# Substitutions in a minibinder against a DUF2922 domain-containing protein

The target was a DUF2922 domain-containing protein from Bacilli.

Target sequence: MAKTLELIFETAANKAVTLTVDEPREDLTAQEIITGMQAIVAQNVFEVGGSPFALAKGARVVERTVVEYEV

Starting binder sequence: SNFSARQALALIMRNALQIPPEGEGYAPAFRIEDDGKEPSKKSYKRIVRKAIKKMRKNGGISDDEAKAAIKDLEAQ

In silico complex, binder last:
Amino acid sequence: MAKTLELIFETAANKAVTLTVDEPREDLTAQEIITGMQAIVAQNVFEVGGSPFALAKGARVVERTVVEYEV
Amino acid sequence: SNFSARQALALIMRNALQIPPEGEGYAPAFRIEDDGKEPSKKSYKRIVRKAIKKMRKNGGISDDEAKAAIKDLEAQ
């Protein structure tokens, strides 16, 4: 089963941007995620649509499960 | 050896999330979604290219590393 970590940001133009990390470390804490997202904003290296990341909005872990039926 | 665009972005994510240092050939896959949609390949490359150039300007990677990462990105 594959898990992804979605890091949800807002740019200075109020545009939603998500960075997704595949197979995140299983022992990541909420504090590590919050601190990392704030560091990503502070690094100021990402620019989407001419606007930098400005706000860490939230994060979530998504797990996809597939069940196949033979027909 | 080559310093890839994917490795440069993984370095940013590792530093921010304190993921273990990158080993040979290991780089966590990640993607960028603009307003809930994956950007075109062209838009993705432009976003990543700008990030690499800013890392070079900020001193996070060397000029040679930035050139190698951009070369790798353009080959995708």

Every structure and binding effect described here was predicted by computation, and none was measured.

Candidate 1. A29->I + D35->V changed the loops at either end of the binder's strand. A29 had rested against target D22 and shared a backbone hydrogen bond with it, while the D35 backbone had bonded to target A16. Predicted affinity decreased from the starting design, and no reliable complex was obtained. Two β-branched residues may have disturbed the ends of the pairing between binder and target strands.

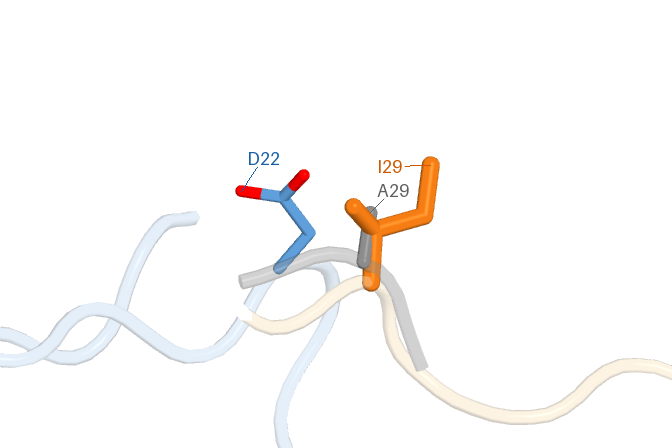
A29->I beside target D22, with the old side chain in gray, the new one in orange and target residues in blue. The close-ups each come from a single predicted structure, whose polar contacts are dashed; a bond that most other predictions lack is treated as absent in the text.

Candidate 2. L9->Y + R31->Y replaced a first-helix leucine that touched target F46 and a strand arginine that paired with target T20. The combination was computed to be unfavorable, leaving the starting design in place. The binder could not be positioned with confidence, so crowding of target F46 by the larger Y9 was only a possible explanation.

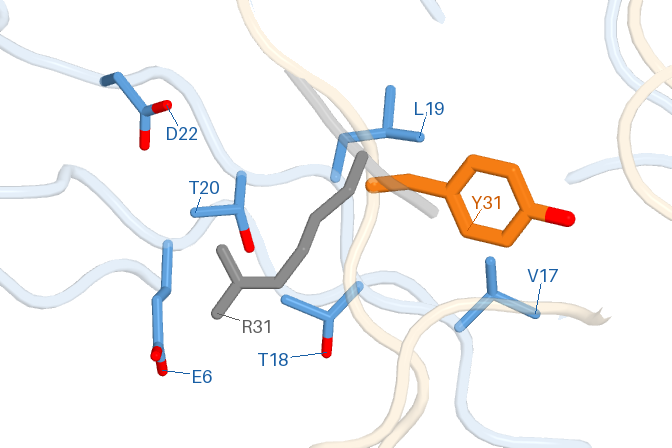
R31->Y overlaid on the earlier pose, near target T18, T20 and D22.

Candidate 3. L17->W + Q18->W altered the loop after the first helix, where L17 had touched target G36 and the Q18 backbone had bonded to target R25. Predicted affinity was about the same, and neither substitution was kept. W17 reached target L5, L7 and L28 as well as G36, but W18 only grazed the target, and binder A16 lost contact with target I40. The added hydrophobic contact may have been offset by these losses.

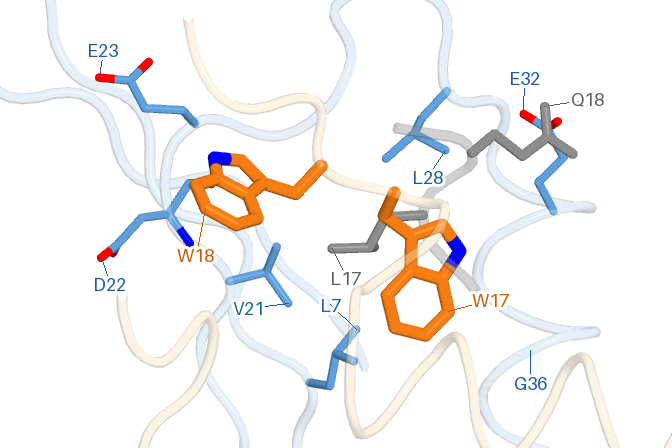
L17->W + Q18->W in the new pose with the old binder overlaid, near target L7, V21, E23, L28 and G36.

Candidate 4. M13->R + D35->A + A51->L involved three separate sites. M13 in the first helix had met target I40, D35 had bonded to the backbone of target A16, and A51 in the second helix had sat against target V45 and F46. Relative to the starting design, predicted affinity decreased. No dependable binding mode emerged, perhaps because charge at position 13 or bulk at 51 fitted poorly against this hydrophobic surface.

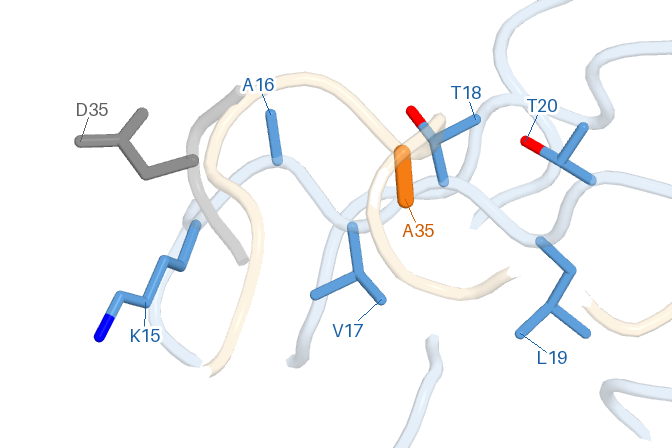
D35->A overlaid on the earlier pose, along target K15 to T20.

Candidate 5. L17->R + P28->L + R31->W replaced the leucine against target G36, a loop proline that brushed target V21, and the arginine paired with target T20. This set was computed to be unfavorable and was dropped. Its placement on the target was uncertain, so the contacts could not explain the result.

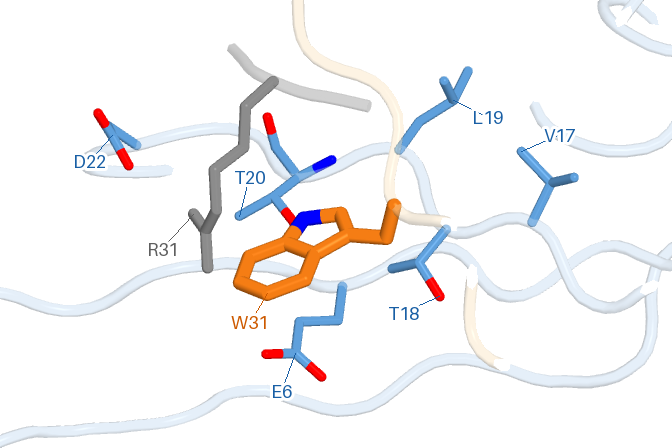
R31->W overlaid on the earlier pose, near target E6, T18, T20 and D22.

Candidate 6. R31->K + E33->K + A75->E changed two strand residues whose backbones paired with target T20 and T18, and a third-helix alanine with no lasting target contact. Predicted affinity increased, making this the best design so far. Both lysines kept the backbone bonds, although K31 no longer leaned on target T20, and E75 stayed out of the interface. No new contact accounted for the gain, but removing a negative charge near target E6 may have helped.

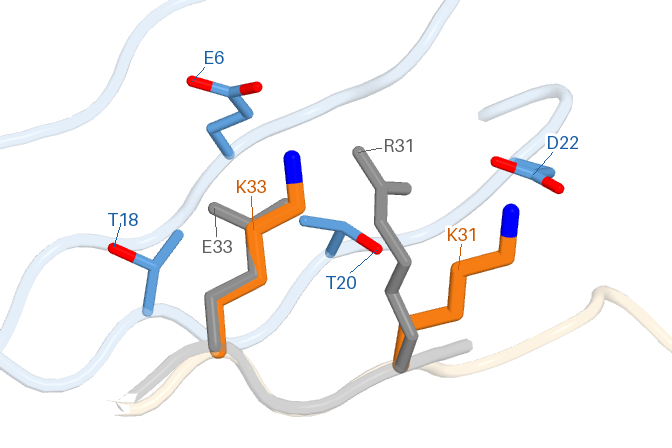
R31->K + E33->K opposite target E6, T18, T20 and D22.

Candidate 7. I12->K + P28->S + F30->I replaced a first-helix isoleucine lying against target V45 and F46, plus two residues that lightly touched the target stretch from T20 to D22. Predicted affinity decreased compared with candidate 6, and the complex could not be modelled reliably. A charged lysine facing two hydrophobic side chains was a plausible cause, though it was not tested alone.

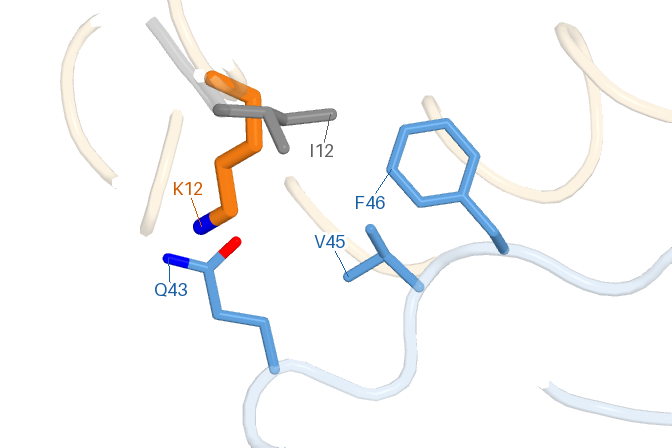
I12->K beside target Q43, V45 and F46.

Candidate 8. A29->N + K54->E changed the alanine paired with target D22 and a second-helix lysine that lay against target V45. The pair was computed to be unfavorable. There was no trustworthy structure to interpret, but a glutamate at position 54 might have been repelled by nearby target E47.

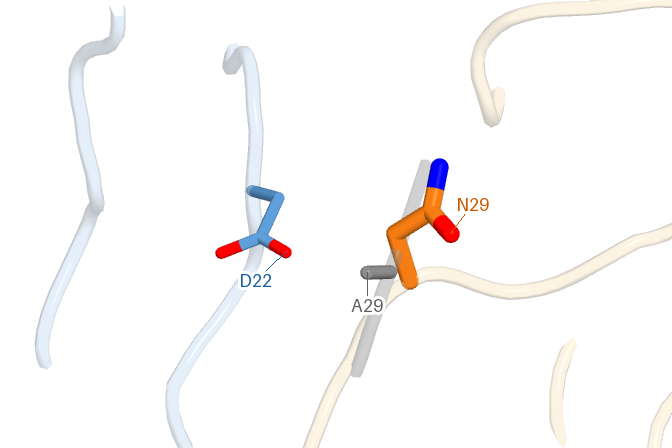
A29->N beside target D22.

Candidate 9. In L17->P + F30->Q + D34->P, the old leucine had touched target G36 and the phenylalanine had skimmed target T20 and V21. The strand aspartate had formed a salt bridge with target K15 and contacted target V48. Predicted affinity decreased sharply, with no credible bound arrangement. Proline restricts the backbone and lacks an amide hydrogen, so it may have distorted the loop, the strand or both.

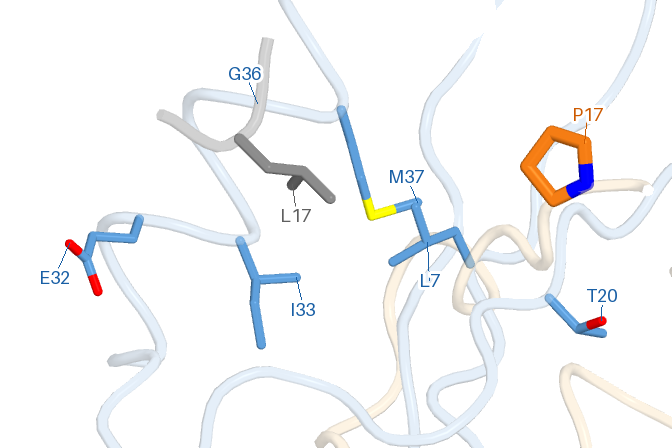
L17->P overlaid on the earlier pose, near target L7, E32, I33 and G36.

Candidate 10. A16->S + P20->A + I32->T altered a first-helix alanine against target G36 and I40, a loop proline against target R25, and a strand isoleucine against target L19. The result was computed to be unfavorable. S16 hydrogen-bonded to target Q43, but A20 and T32 made only faint contacts and the binder shifted. Although binder I19 gained target L28, the contacts of I12 with target V45 and D34 with target V48 were lost, as was the D35 backbone bond. One new polar bond apparently could not repay the lost packing and pairing.

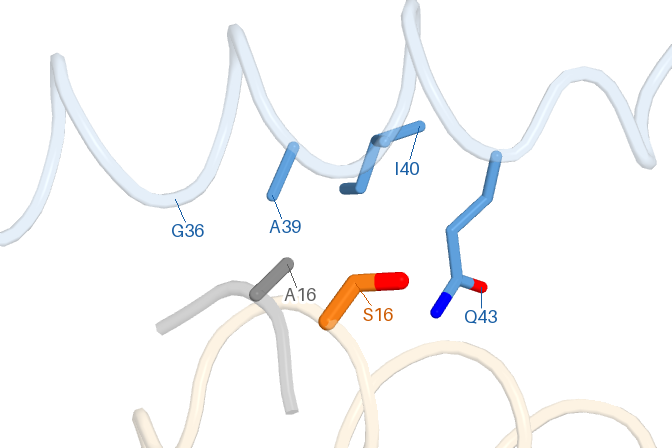
A16->S near target G36, A39, I40 and Q43.

Candidate 11. A16->R + D34->H + A51->K replaced the alanine facing target G36 and I40, the aspartate bridged to target K15, and the alanine facing target V45 and F46. A large decrease in predicted affinity followed, and the binder found no well-defined position. Both alanines probably occupied tight, nonpolar spaces ill suited to long charged side chains.

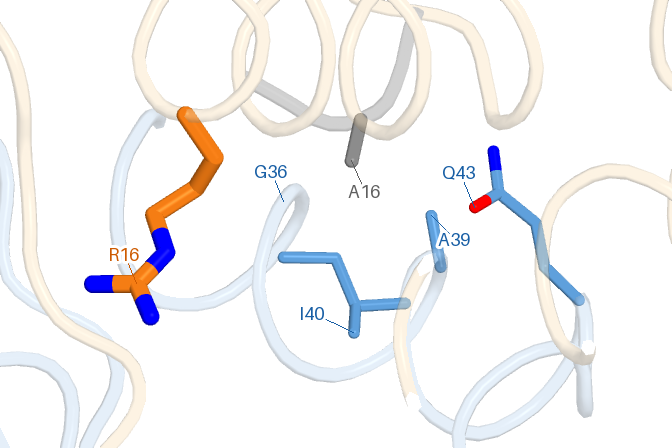
A16->R overlaid on the earlier pose, near target G36, A39, I40 and Q43.

Candidate 12. L17->G + K31->R + K33->E removed the side chain touching target G36 and restored the starting residues opposite target T20 and T18. Predicted affinity decreased, so candidate 6 remained the best design so far. R31 packed against target T20 and formed a salt bridge with target D22, but G17 held no steady contact and E33 lay close to the like-charged target E6. That repulsion, or a more flexible glycine loop, may have outweighed the salt bridge.

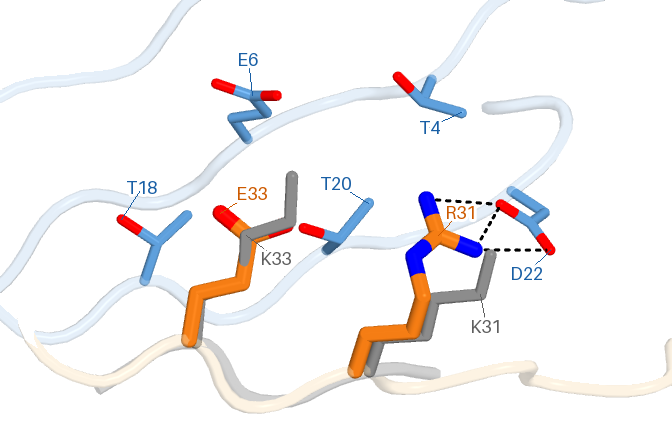
K31->R + K33->E opposite target T4, E6, T18, T20 and D22.

Candidate 13. Q18->L + D34->V replaced a loop glutamine that only brushed target R25 and the aspartate that contacted target K15 and V48. Predicted affinity increased greatly, and both substitutions were carried forward. L18 settled against target L5, L28 and G36 and made a backbone hydrogen bond with target R25. V34 kept the contact with target V48, while binder D35 took over the salt bridge to target K15. Binder Y26 also gained a hydrogen bond to target E23, and P28 packed against target D22. Covering the hydrophobic patch with leucine probably helped, though the strand-favoring valine may have contributed too.

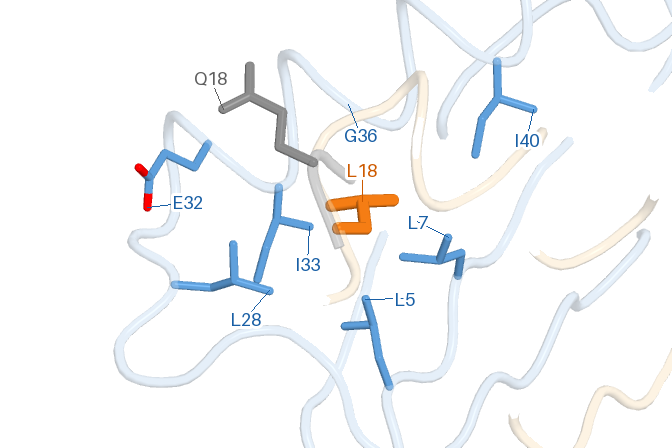
Q18->L in the new pose with the old binder overlaid, near target L5, L7, L28 and G36.

Candidate 14. I12->F + I19->V + F30->Y changed three hydrophobic residues: I12 against target V45 and F46, loop residue I19 against target V21, and F30 against target L19. Compared with candidate 13, this was computed to be strongly unfavorable. F12 added target I40 and Q43 to its contacts, Y30 moved to target V21, and V19 made only glancing contacts. Binder P28 lost its packing on target V21 and D22, and D35 lost its salt bridge. The altered side-chain sizes may have loosened the fit along the target strand.

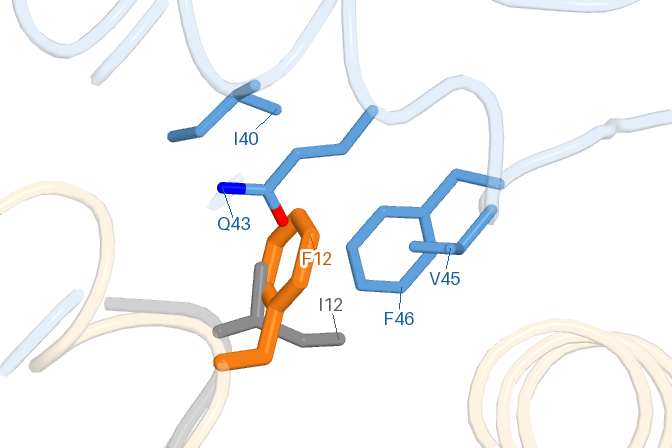
I12->F among target I40, Q43, V45 and F46.

Candidate 15. I12->T + K33->F + I47->E replaced the isoleucine on target V45 and F46, the lysine paired with target T18, and a second-helix isoleucine on target V48. Predicted affinity decreased markedly. T12 touched target Q43 and F46 but no longer V45, while F33 kept the backbone bond and reached target T20. The binder's new E47 lost target V48 and sat near the target's own E47. Reduced hydrophobic contact and charge repulsion were the likely costs.

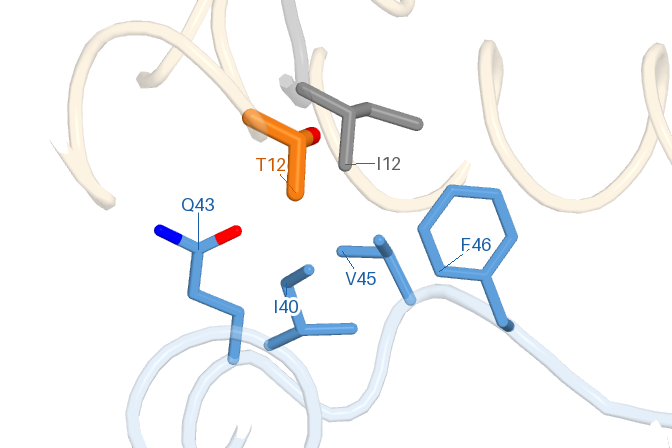
I12->T among target I40, Q43, V45 and F46.

Candidate 16. F30->I + K31->R + G60->M changed the phenylalanine on target L19, the lysine paired with target T20, and a loop glycine without stable target contact. The set was computed to be favorable and became the best design so far. I30 packed against target V21, R31 lay on target T20 and formed a salt bridge with target D22, and M60 grazed target Q43 and V45. Binder P28 gained target E23, although I19 and P28 lost target V21 and A29 stopped packing on target D22. The salt bridge may have helped, but it had also formed in the unfavorable candidate 12, so its value probably depended on the accompanying residues.

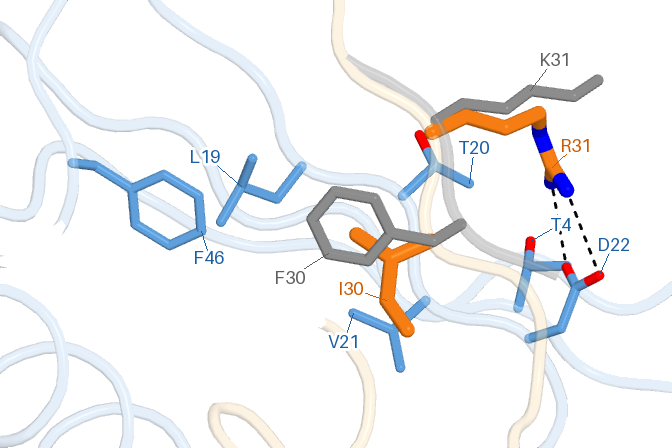
F30->I + K31->R near target L19, T20, V21 and D22.

Candidate 17. L17->A + K33->E + S43->E replaced a leucine whose backbone now bonded to target R25, the lysine paired with target T18, and a second-helix serine with no persistent contact. Predicted affinity was essentially unchanged, and the substitutions were not kept. A17 and E33 preserved their backbone bonds, and E43 just reached target V48. Binder Y26 traded packing on target E23 for a bond to its backbone, and K50 stopped packing on target E47. Positions 17 and 33 seemed here to act mainly through the backbone.

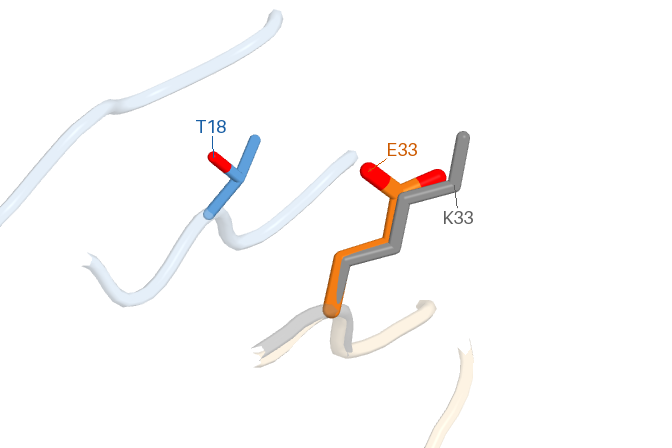
K33->E opposite target T18.

Candidate 16 was the best design overall, with a large increase in predicted affinity over the start and a confidently modelled interface. It carried Q18->L + F30->I + E33->K + D34->V + G60->M + A75->E, with position 31 returned to arginine.

Final binder sequence: SNFSARQALALIMRNALLIPPEGEGYAPAIRIKVDGKEPSKKSYKRIVRKAIKKMRKNGMISDDEAKAAIKDLEEQ

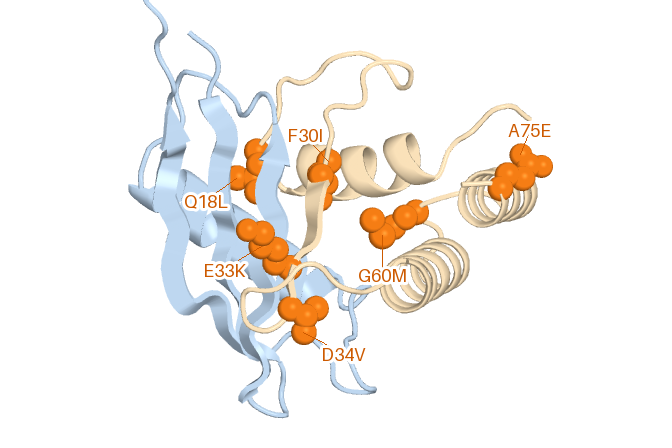
The final complex, with the target in pale blue, the binder in pale orange and side chains that differ from the start as orange spheres.

For this target, the predictions favored a binder strand paired with the target's strand, through backbone bonds from binder positions 29, 31, 33 and 35 to target D22, T20, T18 and A16. They also favored aliphatic side chains around that pairing: L18 on target L5 and L28, I30 and I32 on target V21 and L19, L9 and I12 at the target V45 and F46 patch, and V34 and I47 on target V48. Binder M13 covered target V21 and I40, and small alanines suited positions 16 and 51. Complementary charges completed the modelled interface, with R31 at target D22, D35 at target K15, and K50 and K54 at target E47.

The predictions disfavored candidates with charged or polar residues at binder positions 12, 13, 16, 32, 47 or 51, added bulk at 9, 12, 16 or 51, acidic residues near target E47, proline at 17 or 34, or glycine at 17. Because every candidate combined substitutions, these preferences for single positions remained inferences.